Gripping this site meant covering a helical surface where exposed aromatic rings lay among several glutamates and a lysine, so a binder had to bury nonpolar groups without stranding the charges beside them. The target was an HMA domain-containing protein from a Nitrospinota bacterium, and the binder was an antibody Fv.

Target sequence: MAQTTIHIDGMTCGHCANWVSEALKKLDGVTSVSVSVGEKNALVEHDEEKVTEEMMVSAVEQAGYSVKSFE

Starting design: VH: QVQLQQSGPELVRPGASVKMSCKASGYLSTSQQAHWVKQRPGQALEWIGMILLRFGTTTLNQKFRGKATLNVDKSSNTAYMQLSSLTSEDSAVYYCARFLRGIFYWGQGTTLTVSS VL: DIQMTQSPASLSASVGETVTITCRASENIKDHLTWYQQKQGKSPQLLVYNADDLGEGVPSRFSGSGSGTQFSLKINSLQPEDFGGYFCQHIDNGISTFGGGTKLEVK

Computed backbone of the complex, before any changes:
């Protein structure tokens, strides 16, 4: 299990957090998602073998948001 | 200040192909999700498909598979749609749109007329 | 695929009346529902997004409500400029679906 922090451009409200959280939770191998509007990030716990960075970027972008960076 | 600018109207013959463009600027320049929508005169809106600019990956409405091809030029922030094997059924206004932060932002539309 | 059923298809009303337009989704779409106005020959104009959030600059006589599968757009005290077309839209996971539309005509 790994933890990835995704920095997301333009998260300003609770609706933003819901869209992003819903999209990431749909990925097979994601066990938890914690979205912080104040920090403008999502903390994702996931299976390294099932979930790639590209998959997480694609999910965030399909939710209508832009990924700024990873940690 | 126009944030989505579509290419101009097209008049083409049956059997031809046409390529339309949609350039994003300003607030929409960071958006990654581009859509295309068809509307025939007096009819409802019909979703054609979506392309992610970063990856070039597409999701098409099954109705438009083989008819529409979506592409992007990331450096110019421009989405493209090509329509092939044109018939009179393809005469419509075609909108591009960007989905960003819960809102679908529309271009001004491109009118396509297929006439013999 | 999610189906959006919009009703009525046509509606006649007078200035000053209050009207309601509905959209029904074939499955639970939470609050992911948008309402638009479309004048003849123009692109759609945002009214309400996330089911009940009023778009910037949209008059307060417009309001949206609902969640899950049933959604409504309400227009209080119709103005002359409110006559025209209205559509709902659902979008999720990069896929969009539109309601069939409602034509609001002056009585």
């Amino acid at each position: 299990m790994a933890q990835t922090t995704i920095h997301i451009d333009g998260m300003t409200c609770g609706h933003c957090a819901n869209w992003v959280s819903e999209a990431l939770k749909k990925l097979d191998g994601v066990t938890s998602v914690s979205v912080s509007v104040g920090e403008k990030n999502a903390l994702v716990e996931h299976d390294e073998e099932k979930v790639t960075e590209e998959m997480m970027v694609s999910a965030v972008e399909q939710a209508g948001y832009s990924v700024k960076s990873f940690e | 200040q126009v944030q989505l600018q579509q290419s101009g109207p097209e008049l083409v013959r049956p059997g031809a192909s046409v390529k339309m463009s949609c350039k994003a600027s300003g607030y929409l320049s960071t958006s990654q999700q581009a859509h295309w929508v068809k509307q025939r005169p007096g009819q409802a809106l019909e979703w054609i498909g979506m392309i992610l600019l970063r990856f070039g990956t597409t999701t098409l409405n099954q109705k438009f598979r083989g008819k529409a091809t979506l592409n992007v030029d990331k450096s110019s922030n421009t989405a493209y749609m090509q329509l092939s094997s044109l018939t009179s059924e393809d005469s419509a206004v075609y909108y591009c749109a960007r989905f960003l932060r819960g809102i679908f932002y529309w271009g001004q539309g491109t009118t396509l007329t297929v006439s013999s | 695929d999610i189906q959006m059923t919009q009703s009525p298809a046509s509606l006649s009303a007078s200035v000053g009346e209050t009207v309601t337009i509905t959209c029904r989704a074939s499955e639970n779409i939470k609050d992911h529902l948008t309402w638009y106005q479309q004048k003849q020959g123009k692109s759609p104009q945002l009214l309400v997004y996330n089911a009940d959030d009023l778009g910037e600059g949209v008059p307060s006589r417009f309001s949206g409500s609902g969640s899950g599968t049933q959604f409504s757009l309400k227009i209080n005290s119709l103005q002359p400029e409110d006559f025209g077309g209205y559509f709902c839209q659902h979008i999720d996971n990069g896929i969009s679906t539109f309601g069939g539309g409602t034509k609001l005509e002056v009585k």

Every verdict on binding came from scoring a predicted interface, so neither structures nor outcomes were measured. Numbering runs sequentially along each chain; binder residues are marked HC (heavy chain) or LC (light chain), and unmarked residues are the target's. Each variant was compared with the baseline, the best design up to that point.

The first variant changed HC phenylalanine 55 to glutamate in CDR-H2, where the ring had rested on Glu54, Val57 and Ser58. Predicted affinity fell. The glutamate hydrogen-bonded to Ser58 but gave up the packing, and its charge was probably unwelcome so near Glu54.

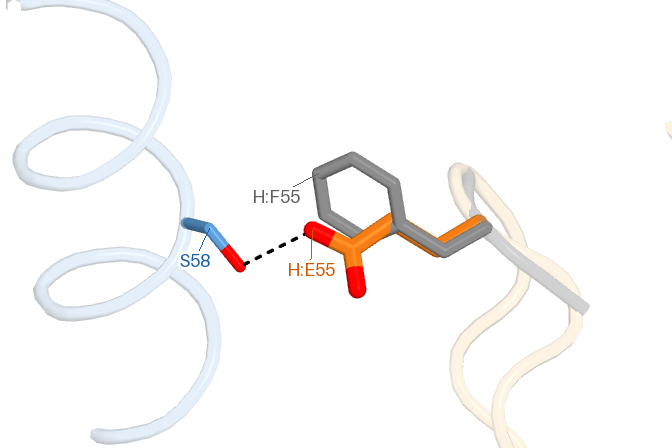
HC phenylalanine 55 to glutamate near Ser58, with the old side chain gray, the new one orange and target residues blue. Each close-up shows one of several predicted models, with close polar atoms joined by dashes; the text goes by what most predictions agree on, which may be fewer bonds.

HC phenylalanine 99 to tyrosine, in CDR-H3, was paired with LC aspartate 92 to serine, in CDR-L3. The ring had covered Trp19, Ala63 and Gly64, and the aspartate had formed a salt bridge with Lys26. The score hardly moved. However, the Fv docked differently, with both new residues only grazing the target, so this said little about either position in the original pose.

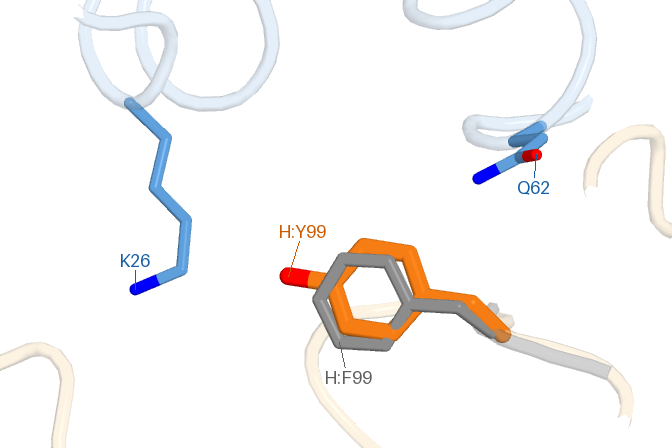
HC phenylalanine 99 to tyrosine, with Lys26 and Gln62.

In CDR-H1, HC threonine 30 to glutamine altered a residue whose backbone hydrogen-bonded to Ser66. Predicted binding was about the same. The bond persisted, as expected for a contact made through the main chain.

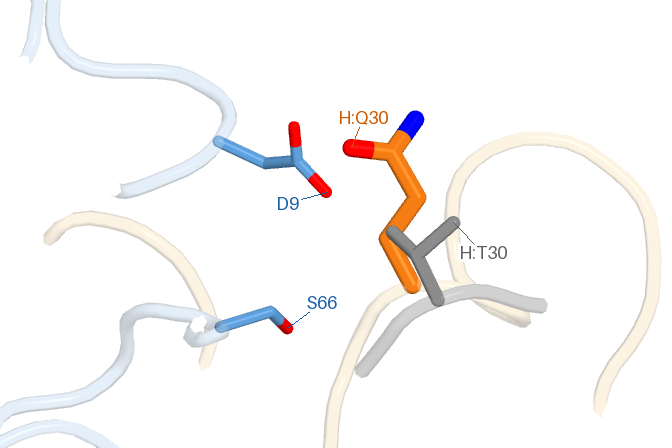
HC threonine 30 to glutamine, beside Asp9 and Ser66.

Another variant combined HC glutamine 32 to lysine with HC phenylalanine 99 to serine. The CDR-H1 glutamine had leaned on Glu61, and the ring on Trp19, Ala63 and Gly64. The pair underperformed in silico. Lysine still reached Glu61, but serine found no stable partner, and LC Asp53 lost its bond to His15. The vacated patch was a plausible cause, though this variant could not separate the mutations.

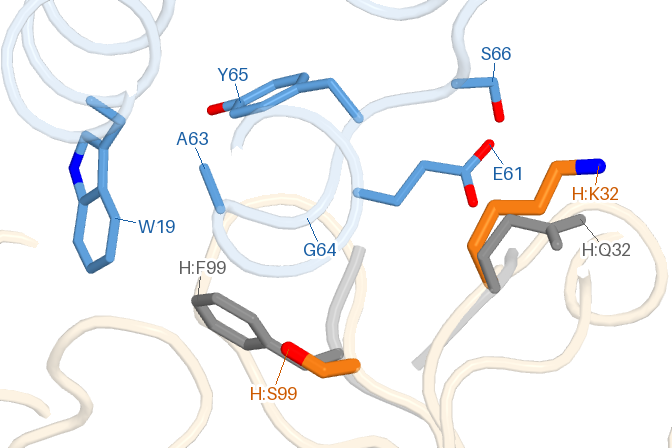
HC glutamine 32 to lysine and HC phenylalanine 99 to serine, with Trp19, Glu61, Ala63 and Gly64.

HC arginine 101 to tyrosine replaced a CDR-H3 residue that lay against Gly10 and Tyr65 and bonded to Gly64, backbone to backbone. The mutation was computed to be roughly neutral. Tyrosine kept those contacts and also touched Asp9, suggesting that positive charge was dispensable here.

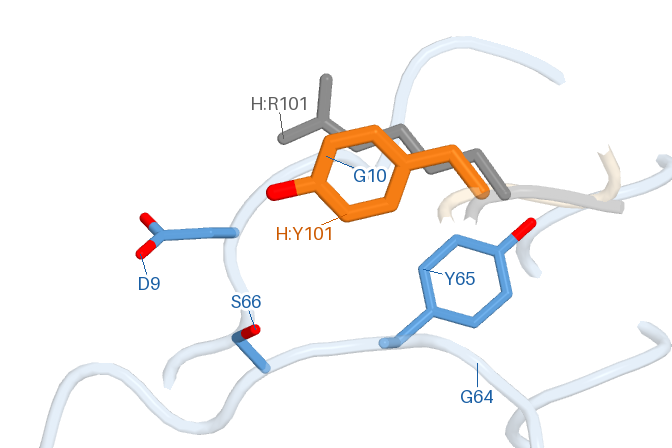
HC arginine 101 to tyrosine, among Asp9, Gly10, Gly64 and Tyr65.

LC aspartate 53 to glutamate lengthened the CDR-L2 acid that hydrogen-bonded to His15. Predicted affinity held steady. The longer side chain made the same bond, apparently accommodating its extra methylene without benefit.

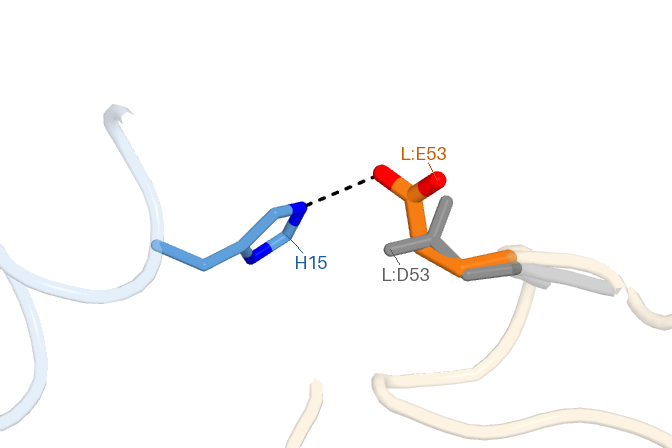
LC aspartate 53 to glutamate, next to His15.

HC leucine 52 to serine shortened a CDR-H2 side chain that nestled against Glu61 and Gln62. This variant was predicted to bind worse. Serine made no lasting contact, and the bond from HC Thr30 to Ser66 disappeared. Leucine had probably covered the nonpolar stems of its polar neighbors, which serine was too small to do.

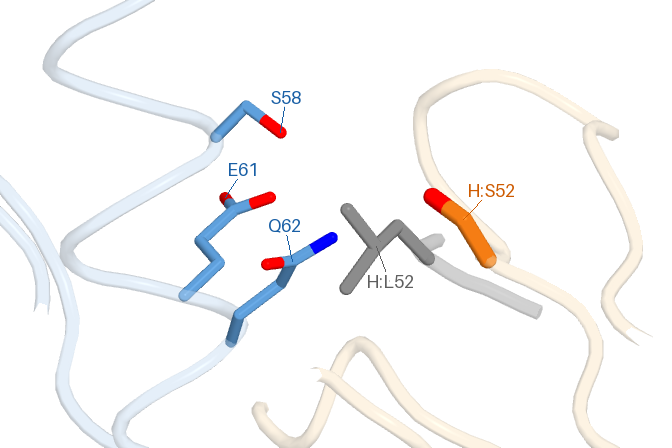
HC leucine 52 to serine, with Ser58, Glu61 and Gln62.

With the starting design still the baseline, HC phenylalanine 55 to lysine replaced the ring on Glu54, Val57 and Ser58. The two designs scored about level. Both the lysine and HC Arg54 formed salt bridges with Glu54, which may have offset the reduced packing.

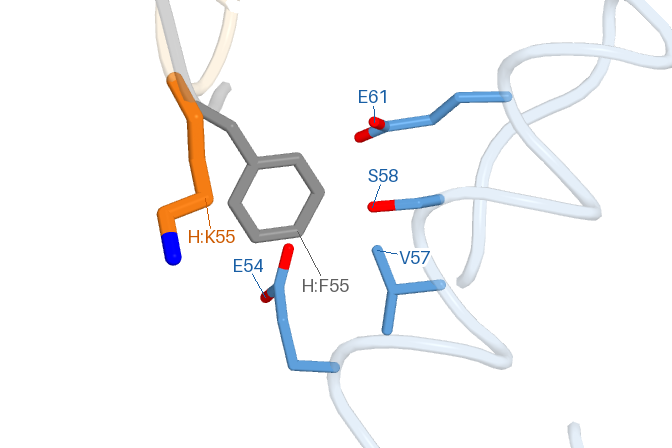
HC phenylalanine 55 to lysine, with Glu54, Val57, Ser58 and Glu61.

HC phenylalanine 55 to threonine put a small, neutral residue at that same stretch of helix. Predicted binding changed little. Threonine only brushed Glu54 and HC Leu52 lost its packing, while HC Arg54 gained a salt bridge to Glu54. Since the ring could be spared, the earlier glutamate had likely suffered from its charge.

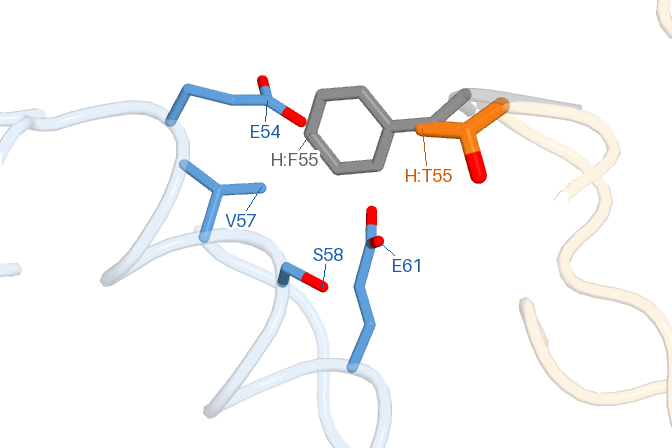
HC phenylalanine 55 to threonine, with Glu54, Val57, Ser58 and Glu61.

Next door, HC arginine 54 to tryptophan exchanged a residue that lay along Val57 and formed a salt bridge with Glu61. Predicted affinity fell sharply. The complex could not be modelled reliably, leaving no new contacts to interpret; lost charge pairing and added bulk were both possible causes.

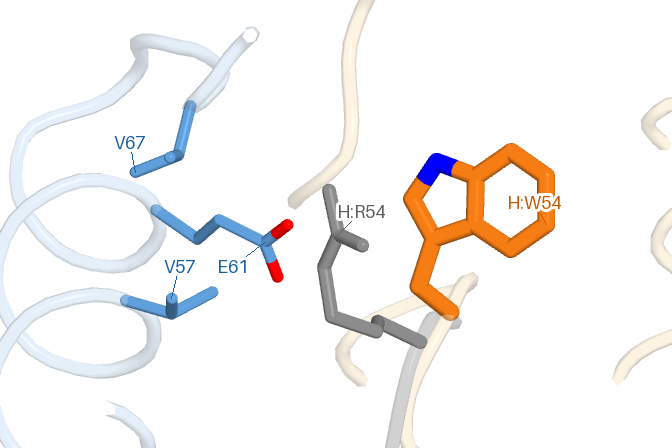
HC arginine 54 to tryptophan, with Val57, Glu61 and Val67.

HC glutamine 32 to lysine was then tried alone, at the position touching Glu61. It outperformed the starting design in silico and became the baseline. Lysine packed against Ser66 as well as Glu61, although HC Phe55 slipped off Ser58. A long, positive side chain plausibly suited this acidic surface, even without a salt bridge. The earlier pair's loss now pointed to HC Ser99.

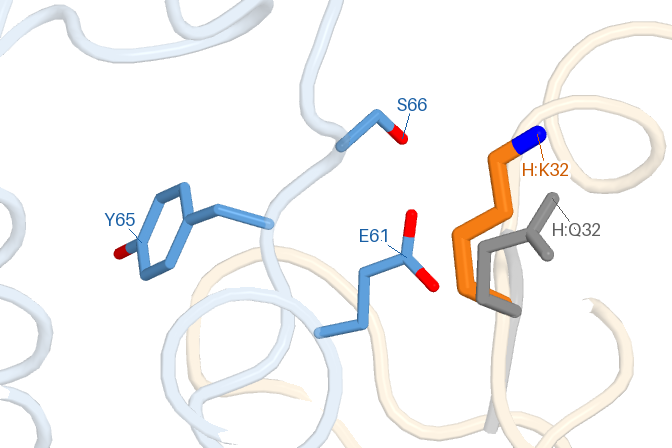
HC glutamine 32 to lysine, beside Glu61, Tyr65 and Ser66.

On that baseline came HC phenylalanine 55 to tyrosine together with LC asparagine 93 to glutamine. The ring had contacted Glu54 and Val57, while the CDR-L3 asparagine had scarcely reached Gln62. The combination was computed to be favorable, and both mutations were carried forward. Tyrosine preserved the ring's contacts, and glutamine settled against Lys26. Either the longer reach or the added hydroxyl could have helped.

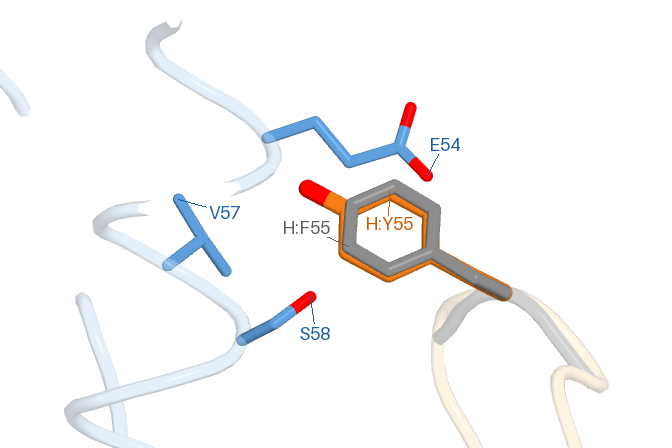
HC phenylalanine 55 to tyrosine, with Glu54, Val57 and Ser58.

HC threonine 30 to lysine and HC phenylalanine 99 to methionine changed, respectively, the residue bonded to Ser66 and the ring over Trp19, Ala63 and Gly64. The variant was inferior by the score. Lysine retained the backbone bond, but methionine touched only Gly64, and some contacts elsewhere loosened. Reduced packing at HC position 99 seemed the likelier cause, although neither mutation was tested alone.

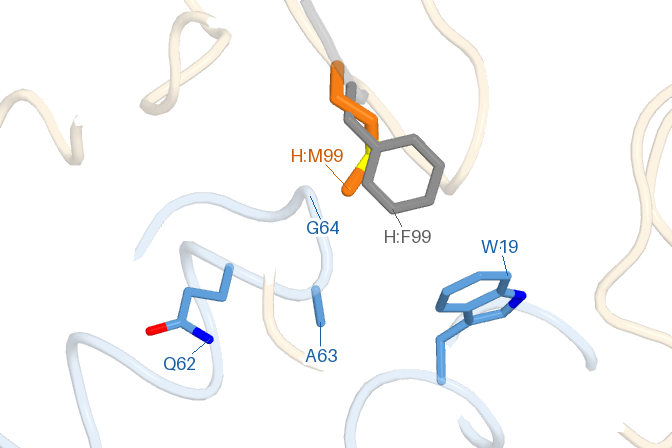
HC phenylalanine 99 to methionine, with Trp19, Gln62, Ala63 and Gly64.

HC arginine 54 to tyrosine replaced a side chain that by now bonded to the Val67 backbone as well as engaging Val57 and Glu61. It was predicted to bind far worse. Only the Val57 packing survived, and hydrogen bonds from HC Thr30 to Ser66 and LC Asn50 to Trp19 also vanished. A neutral ring apparently could not stand in for the guanidinium's charge and hydrogen bonding.

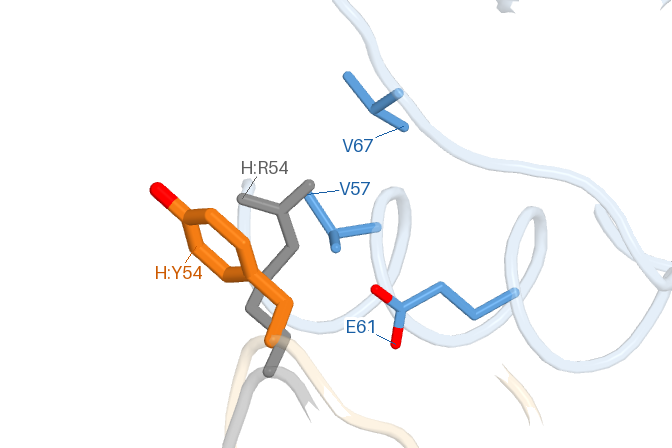
HC arginine 54 to tyrosine, with Val57, Glu61 and Val67.

HC glutamine 33 to serine trimmed a CDR-H1 residue that hydrogen-bonded to the backbones of Glu61 and Gln62 and pressed against the latter. Predicted affinity rose, making this the baseline. Serine merely skimmed Glu61, HC Met50 left Gln62, and LC Lys30 lost its salt bridge with Glu22. The contacts did not explain the gain.

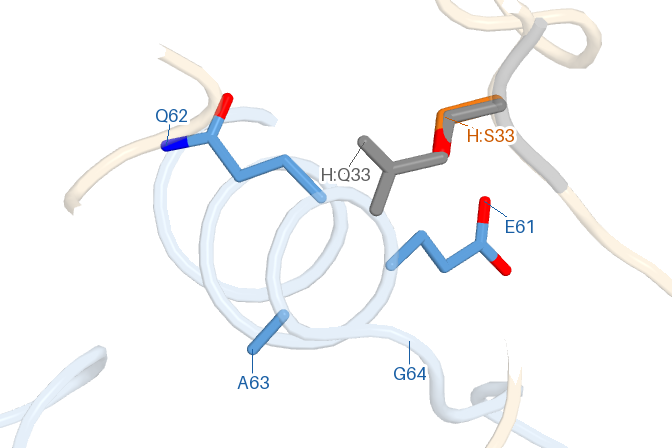
HC glutamine 33 to serine, near Glu61, Gln62, Ala63 and Gly64.

HC arginine 54 to lysine offered a different cation to Val57, Glu61 and the Val67 backbone. The mutation was computed to be unfavorable. Lysine made only glancing contact with Val57 and Glu61, forming neither the salt bridge nor the backbone bond. Arginine's reach and hydrogen-bond geometry therefore seemed to matter beyond its charge.

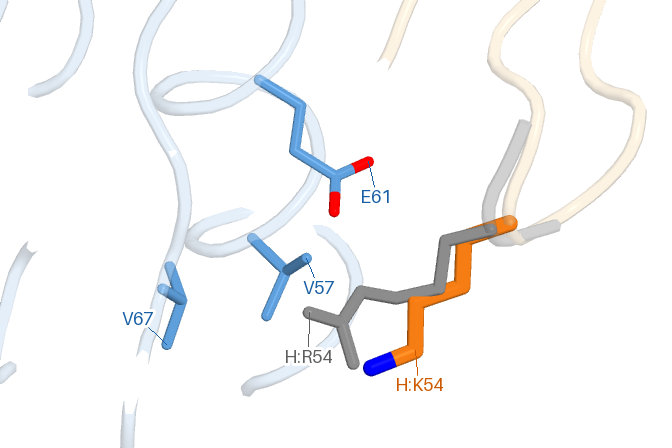
HC arginine 54 to lysine, with Val57, Glu61 and Val67.

HC phenylalanine 99 to threonine put a short, branched residue where the ring met Trp19, Ala63 and Gly64. It underperformed the baseline in silico. Threonine kept only Gly64, while HC Arg101 traded Gly10 for Cys16 and HC Gly102 gained a main-chain bond to Ala63. Those adjustments apparently did not repay the lost packing.

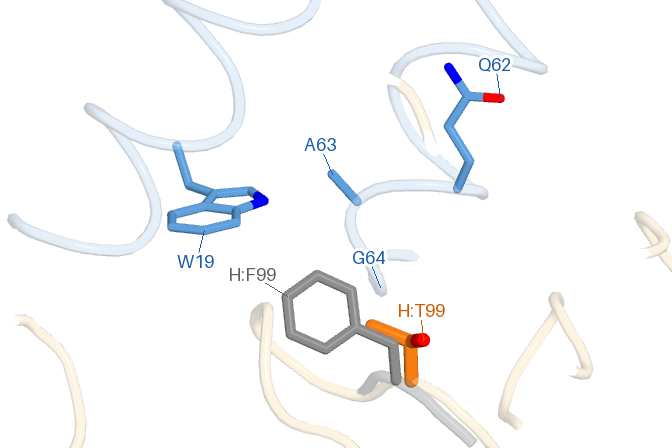
HC phenylalanine 99 to threonine, with Trp19, Gln62, Ala63 and Gly64.

HC phenylalanine 99 to asparagine swapped the ring on that same patch for an amide. Predicted affinity was essentially unchanged, and the baseline stood. Asparagine hydrogen-bonded to the Gln62 backbone, HC Met50 regained Gln62, and HC Arg101 again moved from Gly10 to Cys16. The new hold on Gln62 may have compensated for the missing ring.

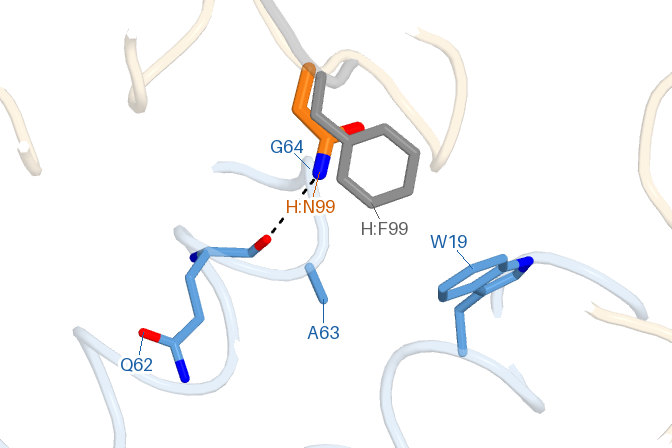
HC phenylalanine 99 to asparagine, with Trp19, Gln62, Ala63 and Gly64.

The best design overall carried HC glutamine 32 to lysine, HC glutamine 33 to serine, HC phenylalanine 55 to tyrosine and LC asparagine 93 to glutamine. It was predicted to bind far better than the start, with a confidently modelled interface.

Final design: VH: QVQLQQSGPELVRPGASVKMSCKASGYLSTSKSAHWVKQRPGQALEWIGMILLRYGTTTLNQKFRGKATLNVDKSSNTAYMQLSSLTSEDSAVYYCARFLRGIFYWGQGTTLTVSS VL: DIQMTQSPASLSASVGETVTITCRASENIKDHLTWYQQKQGKSPQLLVYNADDLGEGVPSRFSGSGSGTQFSLKINSLQPEDFGGYFCQHIDQGISTFGGGTKLEVK

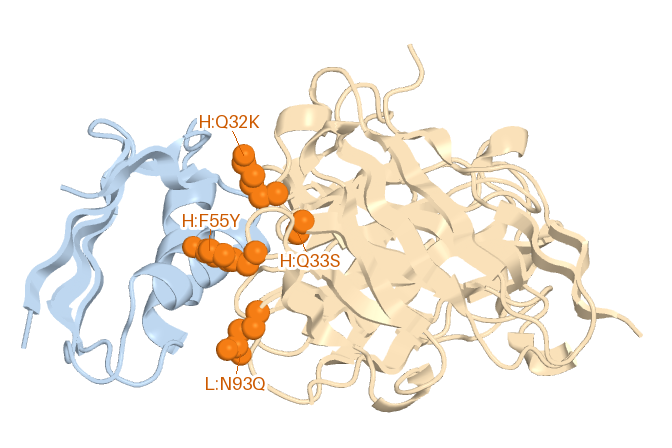
The final complex, with the target pale blue, the binder pale orange and side chains that differ from the start as orange spheres.

Above all, the predictions favored HC Arg54, spanning Val57, Glu61 and the Val67 backbone. Around it they preferred the nonpolar bulk of HC Leu52, a long cation in HC Lys32 and a small side chain in HC Ser33. HC Phe99 suited the patch by Trp19, and asparagine was the only lone replacement to match it. HC position 55 was permissive toward neutral and positive residues, with tyrosine favored in combination with LC Gln93, while HC position 101 accepted arginine or tyrosine against Tyr65.

The modelled light chain completed the interface with polar side chains: LC His32 and LC Asn50 at Trp19, LC Asp31 and LC Asp53 at His15, and LC Asp92 and LC Gln93 at Lys26. The predictions argued against aromatics or even lysine at HC position 54, an acid at HC position 55, and giving up the packing at HC positions 52 or 99 without a new contact from the replacement residue.